Mutating an antibody against a Vulcanisaeta BtpA/SgcQ protein

The target is a BtpA/SgcQ family protein from an unclassified Vulcanisaeta, and the sequence here may be just one domain of it. The site combines two helices, the loops that follow them and the target's N-terminal stretch.

Target sequence: MPTLKFRDDRPTLIGVVHLPPLPGSIRYGGLDISTIVDFAVRNARVLDEAGFDAVILENYHDYPFRARVREPETIASMAIIAREVVRSVNIPVGINLLRNSGPEAAAIAAVLVHPSLGLTPTAKP

Starting antibody Fv: VH: QVQLLESGGGLVQPGRSLRLSCAASGFNIAIRILHWVRQPPGKGLEWVSGSYPDDDKTVYADSVKGRFTISRDSAKNSLHLQMNSLRVEDTALYYCAKGFRYRTDDDRWLERLAIWGQGTMVTVSS VL: AIRMTQSPSSLSASVGDRVTITCRASQSISNYLNWYQQKPGKAPNLLIYAASTLQSGVPSRFSGSGSGTDFTLTISSLQPEDFATYYCQQSYDLPFTFGGGTKVEIK

Computed backbone of the complex, before any changes:
Amino acid sequence: MPTLKFRDDRPTLIGVVHLPPLPGSIRYGGLDISTIVDFAVRNARVLDEAGFDAVILENYHDYPFRARVREPETIASMAIIAREVVRSVNIPVGINLLRNSGPEAAAIAAVLVHPSLGLTPTAKP
Amino acid sequence: QVQLLESGGGLVQPGRSLRLSCAASGFNIAIRILHWVRQPPGKGLEWVSGSYPDDDKTVYADSVKGRFTISRDSAKNSLHLQMNSLRVEDTALYYCAKGFRYRTDDDRWLERLAIWGQGTMVTVSS
Amino acid sequence: AIRMTQSPSSLSASVGDRVTITCRASQSISNYLNWYQQKPGKAPNLLIYAASTLQSGVPSRFSGSGSGTDFTLTISSLQPEDFATYYCQQSYDLPFTFGGGTKVEIK
């Protein structure tokens, strides 16, 4: 697991990858998971190379959001995407499942937590 | 913006020492892969040394092993190359470069040098 | 150490030409090969990694192919800003090693 080591003499830069609509969301249009993974990996690598200290994967385009993410497809899709992004960058990777989906994000992190993986689950009220 | 800026080059006599610095801005050196790569005037690129954050691993080209020491200064956010017992063949433009790697399906690392400094010139001459 | 052999060492070409540069490894390196561009007085610039993956921001006229021991960099339609020296580099084992370079000059 990569350790978060931020500098005190400059702002911490955290980048966000706004994912296309995920399987199980209202706006999902059928884009296959491998295409979403490629998108996420490419964007995360750009942020890593640009000097961001961490990157967050976010289901921003799943709007309108349910009060809580319950769809197994959405959770499984995020886990697949996160695993490939973690393998592809050299900065910590976080997950933000909108809205109020902290337990679901923590479940993904628990499945993917390994000494070589660095996931940080997050949830927004 | 991510930048690497090398300094400390100059003209030195054979057998003497020189210490190069690479100041990093826009990222934390302590958790990143950094390398020294050199280019003799009019010639190609030669990898010199690398520093990996994993267990403070350092690696050297055979031509410099035992003479050069790569190190990190987290307080100054800089990479250093201590060059002892310099030889005429060490004359080169010395670049600092930042490595990025990913885990392949073969369970190896593929590494690329995506960010480079502009280099600092070292001339070893009588 | 893995020896990398580039050919040709130099070539002359016109704007619009298709240019091909080859790189050979002394042993199989799978797809662990990167390509760099270097203009006079400048640092190297990453073009391609993993034999065929285009670095972000690099024009699509650049492409790479090959696996094992034989690799190719192709510029589909040479532009004025492409006159430079090109280097391959294996990332299979330390020490990393570079090819001798290919200088692409205006005809």

Every effect on binding described here, like every structure, is computed and has not been measured. Numbering runs sequentially along each chain, and antibody residues are marked heavy or light. Each mutant is made from, and compared with, the best design so far, called the parent sequence.

1. Is heavy Asp54Leu an upgrade? Prediction: yes, an upgrade. The aspartate in CDR-H2 has no lasting contact with the target, while leucine grazes target Pro115 and Ser116. The antibody shifts, bringing heavy Phe27 against target Gly51, and heavy Arg32 trades a hydrogen bond to the backbone of target Asn90 for one to that of Phe52. Heavy Asn77 loses its hydrogen bond to target Arg7, and heavy Tyr102 leaves target Arg45. The gain may owe more to this reseating than to leucine's own faint contact. Heavy Leu54 is carried forward.

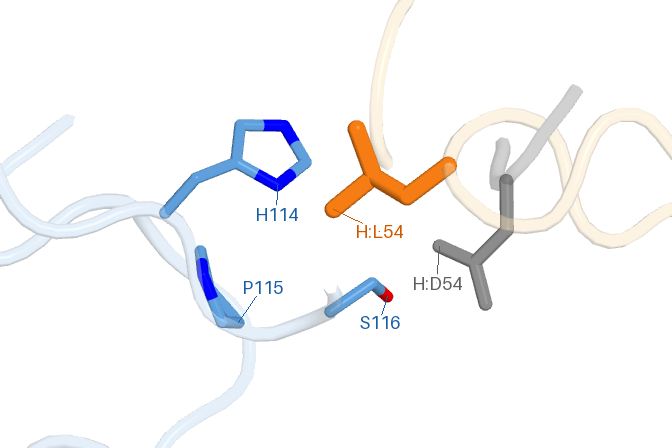
Heavy Asp54Leu near target Pro115 and Ser116, with the old binder laid onto the new pose, the old side chain gray, the new one orange and target residues blue. Throughout, dashed lines are the polar contacts of just the one model drawn; the text counts only contacts that most of the models share.

2. Is the heavy Arg32His/Arg103Trp mutant worse at binding than the parent sequence? Prediction: yes, far worse. Heavy Arg32, in CDR-H1, forms a salt bridge with target Asp48 and hydrogen bonds to the backbone of target Asp48 and Phe52. Heavy Arg103, in CDR-H3, lies against target Arg87, their backbones hydrogen-bonded. The mutant cannot be placed reliably on the target. A short, mostly neutral histidine probably cannot do the work of heavy Arg32, but either mutation could be responsible. Both are dropped.

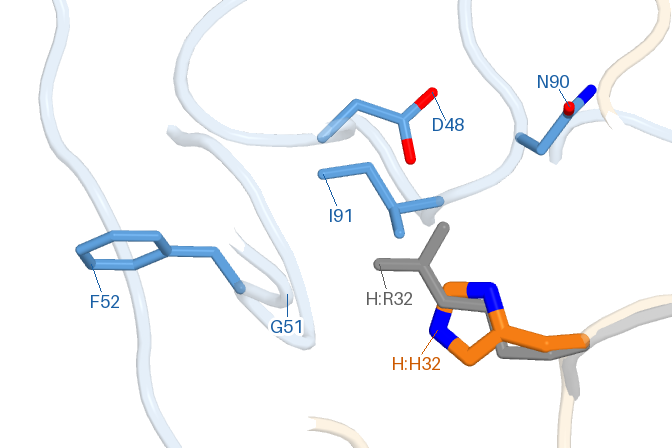
Heavy Arg32His, laid onto the parent's pose, with target Asp48, Phe52 and Asn90.

3. Does heavy Trp109Val sacrifice binding strength? Prediction: yes, a great deal of it. This CDR-H3 tryptophan has no steady partner on the target, yet the valine mutant finds no convincing bound position. The contacts do not explain this, though the large ring may support the loop's shape. Tryptophan stays.

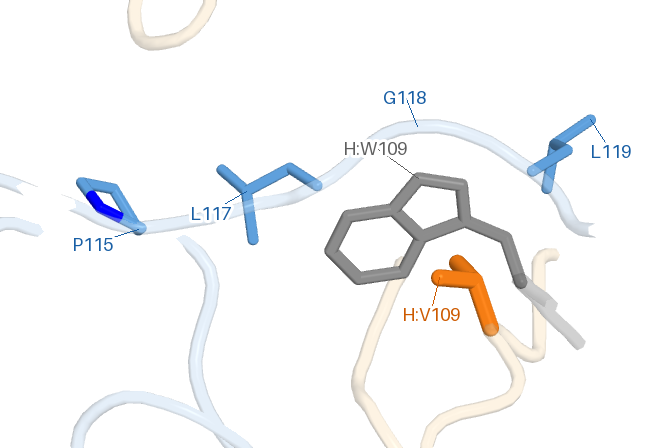
Heavy Trp109Val with target Pro115, Leu117 and Leu119.

4. Could heavy Leu54Tyr cost the binder some of its grip on the target? Prediction: yes, the grip loosens. Where leucine only brushes the target, tyrosine rests against target Leu117 and Leu119. The antibody moves, gaining a hydrogen bond from light Gln55 to target Glu49 but parting heavy Phe27 from target Gly51. Accommodating the larger ring may cost more than its new contacts repay, and leucine is kept.

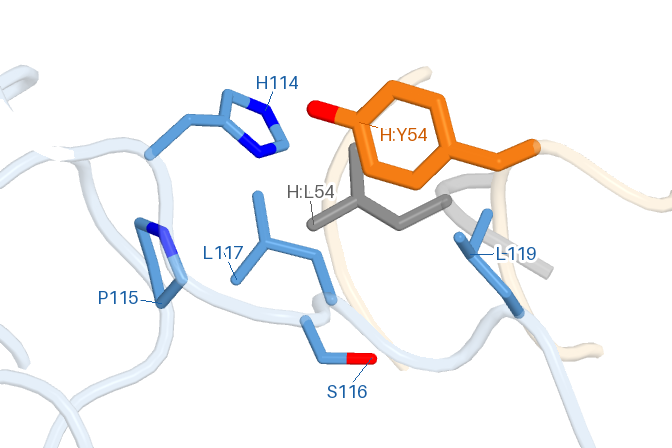
Heavy Leu54Tyr with target Pro115, Ser116, Leu117 and Leu119.

5. Is heavy Gly26Tyr/Phe27Ser an upgrade? Prediction: yes, it is. In CDR-H1, the glycine only skims target Ala50 and Gly51, while the phenylalanine sits against Gly51. Now tyrosine takes over that contact, and serine's small hydroxyl side chain hydrogen-bonds to target Asp53. In the shifted pose, heavy Arg32 gains a salt bridge with target Asp53 and loses its bond to the backbone of target Asp48. Heavy Tyr102 returns to target Arg45, and light Gln55 bonds to target Glu49. Neither mutation can be credited alone, and both join the parent sequence.

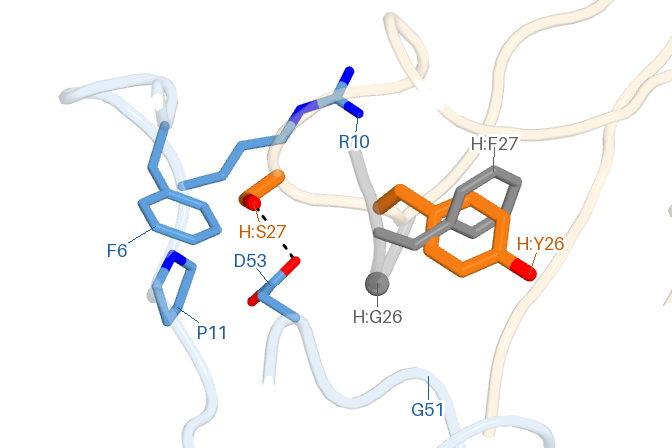
Heavy Gly26Tyr/Phe27Ser near target Gly51 and Asp53, with the old binder laid onto the new pose.

6. Is the heavy Asn28Asp/Ile31Gln mutant worse at binding than the parent sequence? Prediction: no, it's better. The asparagine has no stable contact, whereas aspartate lies against target Arg7 and forms a salt bridge. Heavy position 31 exchanges a hydrophobic contact with target Ile91 for a hydrogen bond to the backbone of target Thr3. Heavy Ala114 also meets target Glu49, although heavy Tyr26 leaves target Gly51, and heavy Ser27 and Arg32 lose their bonds to target Asp53. Polar pairing with the N-terminal stretch seems to outweigh these losses. Both mutations are kept.

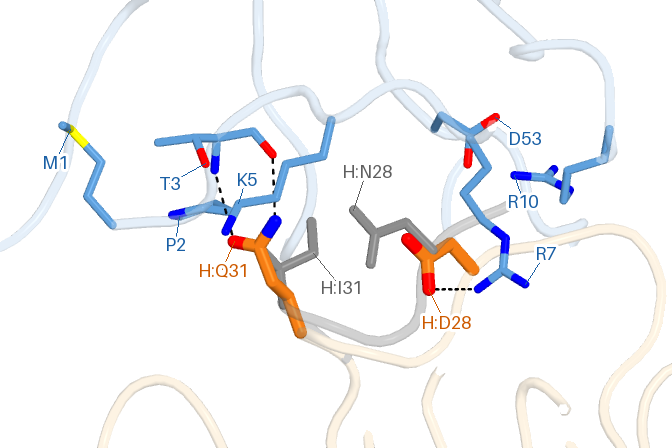
Heavy Asn28Asp/Ile31Gln with target Thr3, Lys5 and Arg7.

7. Does light Gln55Glu/Ser56Gly sacrifice binding strength? Prediction: yes, strength falls sharply. In CDR-L2, glutamine hydrogen-bonds to target Glu49, while glutamate puts a negative charge beside that acid. Glycine gives up serine's glancing contact with target Val46. New salt bridges join heavy Arg32 to target Asp53 and heavy Asp105 to target Arg87, but heavy Ala114 comes off target Glu49. Charge repulsion is the likeliest cause, though glycine could also loosen the loop. The parent sequence stands.

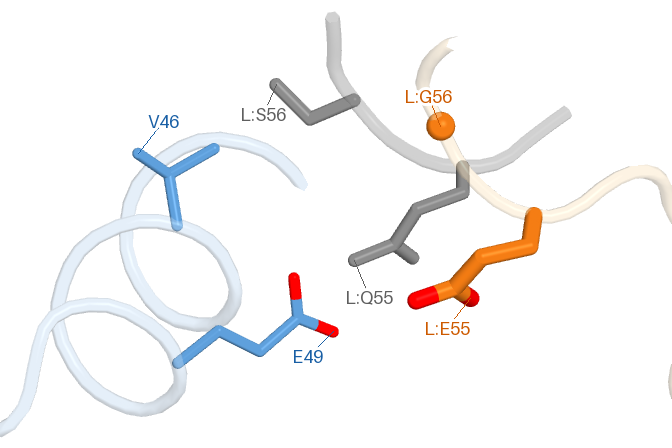
Light Gln55Glu/Ser56Gly with target Val46 and Glu49.

8. Could heavy Asp28Glu/Arg101Ser cost the binder some grip? Prediction: yes, its hold weakens. Glutamate preserves the salt bridge to target Arg7, and serine in CDR-H3 keeps the backbone's hydrogen bond to target Asn90 while adding its own. The pose shifts, however: heavy Tyr52 settles against target Leu119, Thr120 and Pro121, while heavy Gln31 loses target Thr3 and heavy Leu54 loses the contact it now has with target Pro2. Slipping off the N-terminus may be what hurts. Neither mutation is kept.

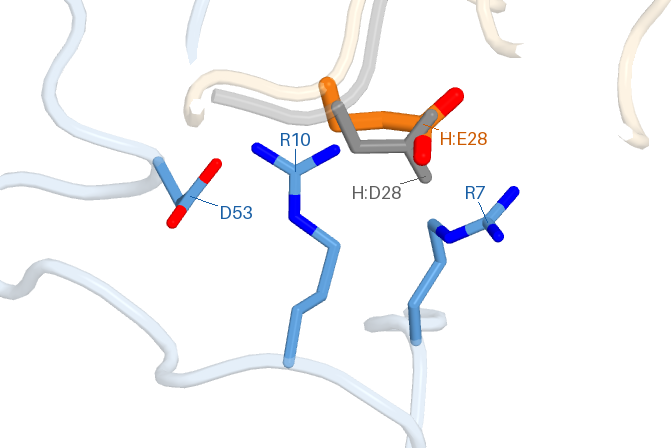
Heavy Asp28Glu with target Arg7, Arg10 and Asp53.

9. Is heavy Ser27Phe/Gln31Phe an upgrade? Prediction: no, a large downgrade. In the parent sequence, the serine sits against target Gly51 and the glutamine bonds to the backbone of target Thr3. With two bulky rings in their place, no dependable complex emerges. Earlier parents accommodate phenylalanine at heavy position 27, which casts suspicion on position 31, though this pair cannot settle the matter. Both mutations are discarded.

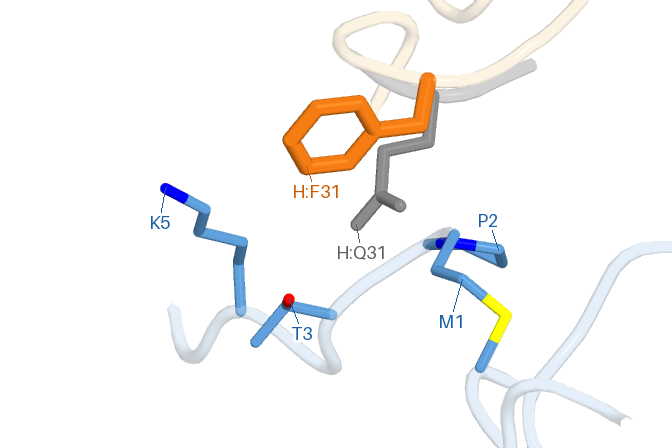
Heavy Gln31Phe with target Met1, Pro2, Thr3 and Lys5.

10. Is the heavy Asp28Leu mutant worse at binding than the parent sequence? Prediction: yes, much worse. Leucine still lies against target Arg7 but cannot form the salt bridge, and a new one between heavy Asp105 and target Arg87 does not compensate. Since this single mutation keeps the contact and removes the charge, the charge appears to be what matters. Aspartate remains.

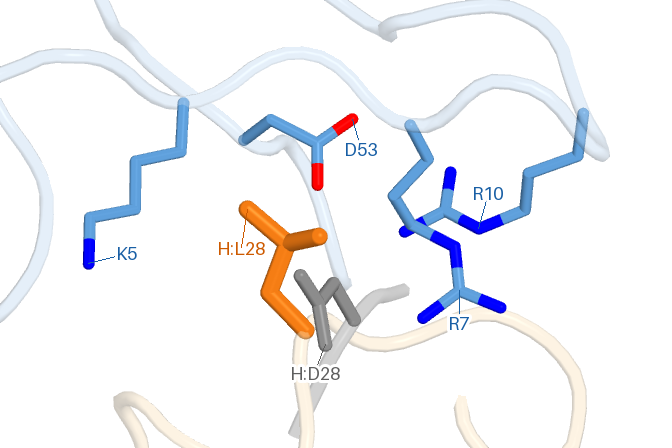
Heavy Asp28Leu with target Lys5, Arg7 and Arg10.

11. Does heavy Asp28Pro/Arg103Tyr sacrifice binding strength? Prediction: yes, severely. Proline removes the acid that pairs with target Arg7 and constrains the CDR-H1 backbone, while tyrosine replaces the arginine lying along target Arg87. The mutant's placement is too uncertain to read new contacts from. The lost salt bridge is a plausible cause, but the tyrosine may contribute. The parent sequence is unchanged.

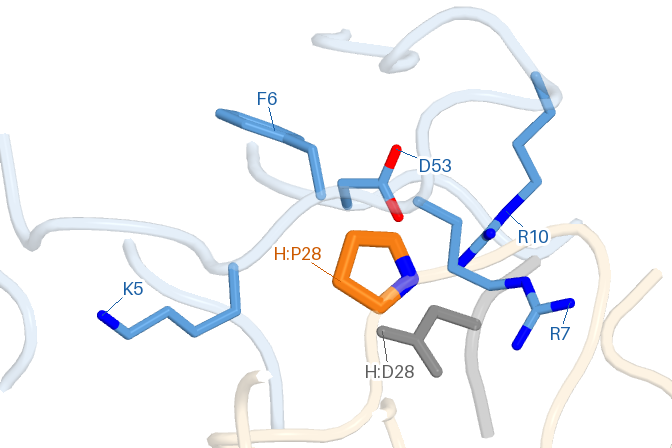
Heavy Asp28Pro with target Phe6, Arg7 and Arg10.

12. Could heavy Tyr102His cost the binder some of its grip? Prediction: no, the grip tightens. Both rings fit against target Arg45 and Ser88 from CDR-H3, but histidine adds a hydrogen bond to Arg45, and light Tyr49 now nestles against that same arginine. A neutral histidine's ring nitrogen can accept a hydrogen bond from arginine, which probably explains the gain. Heavy His102 enters the parent sequence.

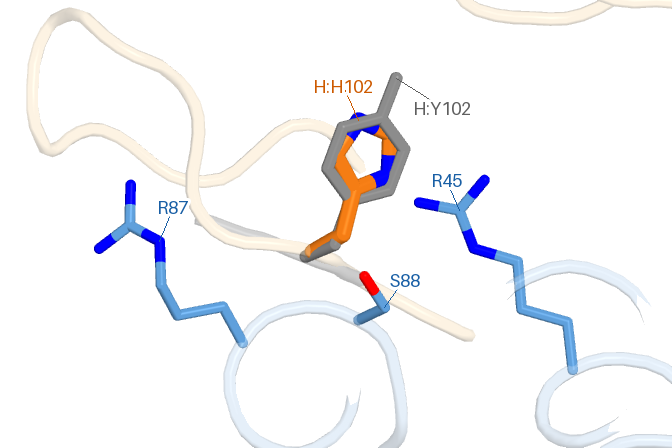
Heavy Tyr102His with target Arg45, Arg87 and Ser88.

13. Is heavy Ser27Pro/Phe100Leu an upgrade? Prediction: no, a steep downgrade. The serine touches target Gly51, and the CDR-H3 phenylalanine covers target Asp48 and Glu49. The mutant has no well-defined way of binding. Proline may distort CDR-H1, or leucine may fail to replace the ring's broad face, and the two effects cannot be separated. Neither mutation goes forward.

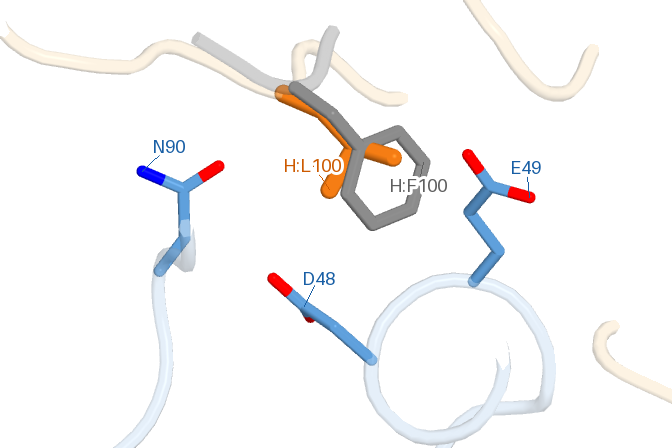
Heavy Phe100Leu with target Asp48, Glu49 and Asn90.

14. Is the heavy Arg32Lys/light Gln55Pro mutant worse at binding than the parent sequence? Prediction: yes, by a wide margin. Lysine keeps the positive charge but lacks the forked group with which arginine engages target Asp48 and the Phe52 backbone together. Proline cannot supply glutamine's hydrogen bond to target Glu49. Either loss could explain why no trustworthy pose appears, and both mutations are set aside.

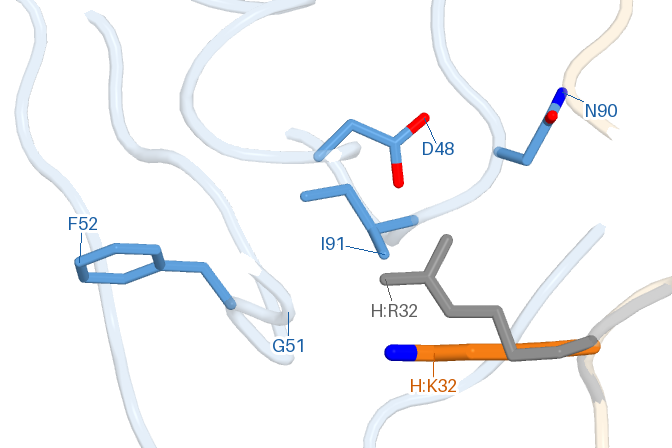
Heavy Arg32Lys, laid onto the parent's pose, with target Asp48, Gly51 and Phe52.

15. Does heavy Gln31Phe alone sacrifice binding strength? Prediction: yes, much of it. The ring cannot make glutamine's hydrogen bond to the backbone of target Thr3, and no clear bound arrangement is found. This mutation could therefore account for mutant 9 by itself. Earlier parents manage with nonpolar isoleucine here, so the ring's bulk probably matters too. Glutamine stays.

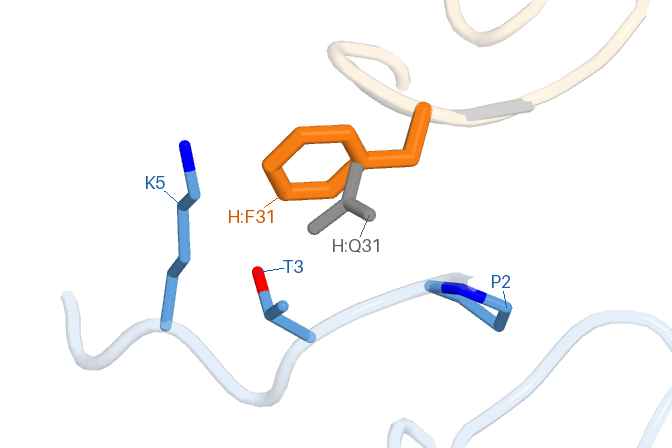
Heavy Gln31Phe, laid onto the parent's pose, with target Pro2, Thr3 and Lys5.

The best design overall is mutant 12, which carries heavy Gly26Tyr/Phe27Ser/Asn28Asp/Ile31Gln/Asp54Leu/Tyr102His and the original light chain. It is predicted to bind far better than the starting antibody, with a confidently modelled interface.

Final sequence: VH: QVQLLESGGGLVQPGRSLRLSCAASYSDIAQRILHWVRQPPGKGLEWVSGSYPLDDKTVYADSVKGRFTISRDSAKNSLHLQMNSLRVEDTALYYCAKGFRHRTDDDRWLERLAIWGQGTMVTVSS VL: AIRMTQSPSSLSASVGDRVTITCRASQSISNYLNWYQQKPGKAPNLLIYAASTLQSGVPSRFSGSGSGTDFTLTISSLQPEDFATYYCQQSYDLPFTFGGGTKVEIK

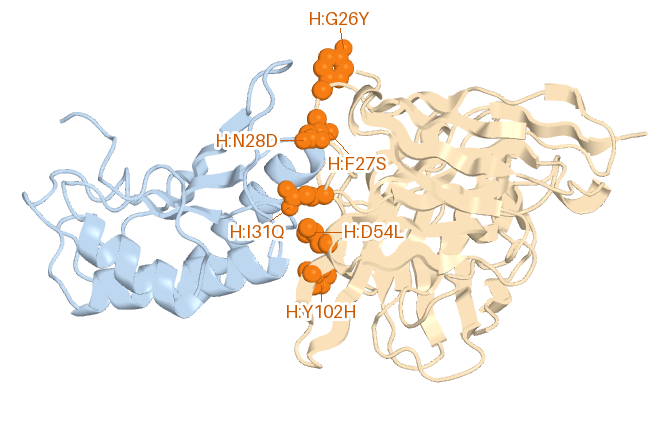
The whole final complex, with the target pale blue, the binder pale orange and side chains that differ from the start as orange spheres.

So what does this target want? Along its N-terminal stretch, the predictions favor polar partners in CDR-H1: aspartate at heavy 28 for target Arg7, and glutamine at heavy 31 for the backbone of target Thr3. Leucine at heavy 54, which ends up against target Pro2, does better than aspartate or tyrosine. Heavy Tyr26 and Ser27 are favored as a pair.

Around the helices, the best model holds target Asp48 and Glu49 with heavy Arg32, the ring of heavy Phe100, a salt bridge from heavy Arg112 and the neutral amide of light Gln55. Histidine at heavy 102 suits target Arg45, while the backbone of heavy 101 to 104 hydrogen-bonds to target Asn90 and Arg87. Of these, only the histidine is tested on its own.

The predictions argue against removing the charge at heavy 28, putting phenylalanine at heavy 31, or shrinking heavy Trp109 to valine, even though it makes no steady contact. With less certainty, since the mutations come in pairs, they also warn against an acid beside target Glu49, prolines in the contact loops and replacing heavy Arg32.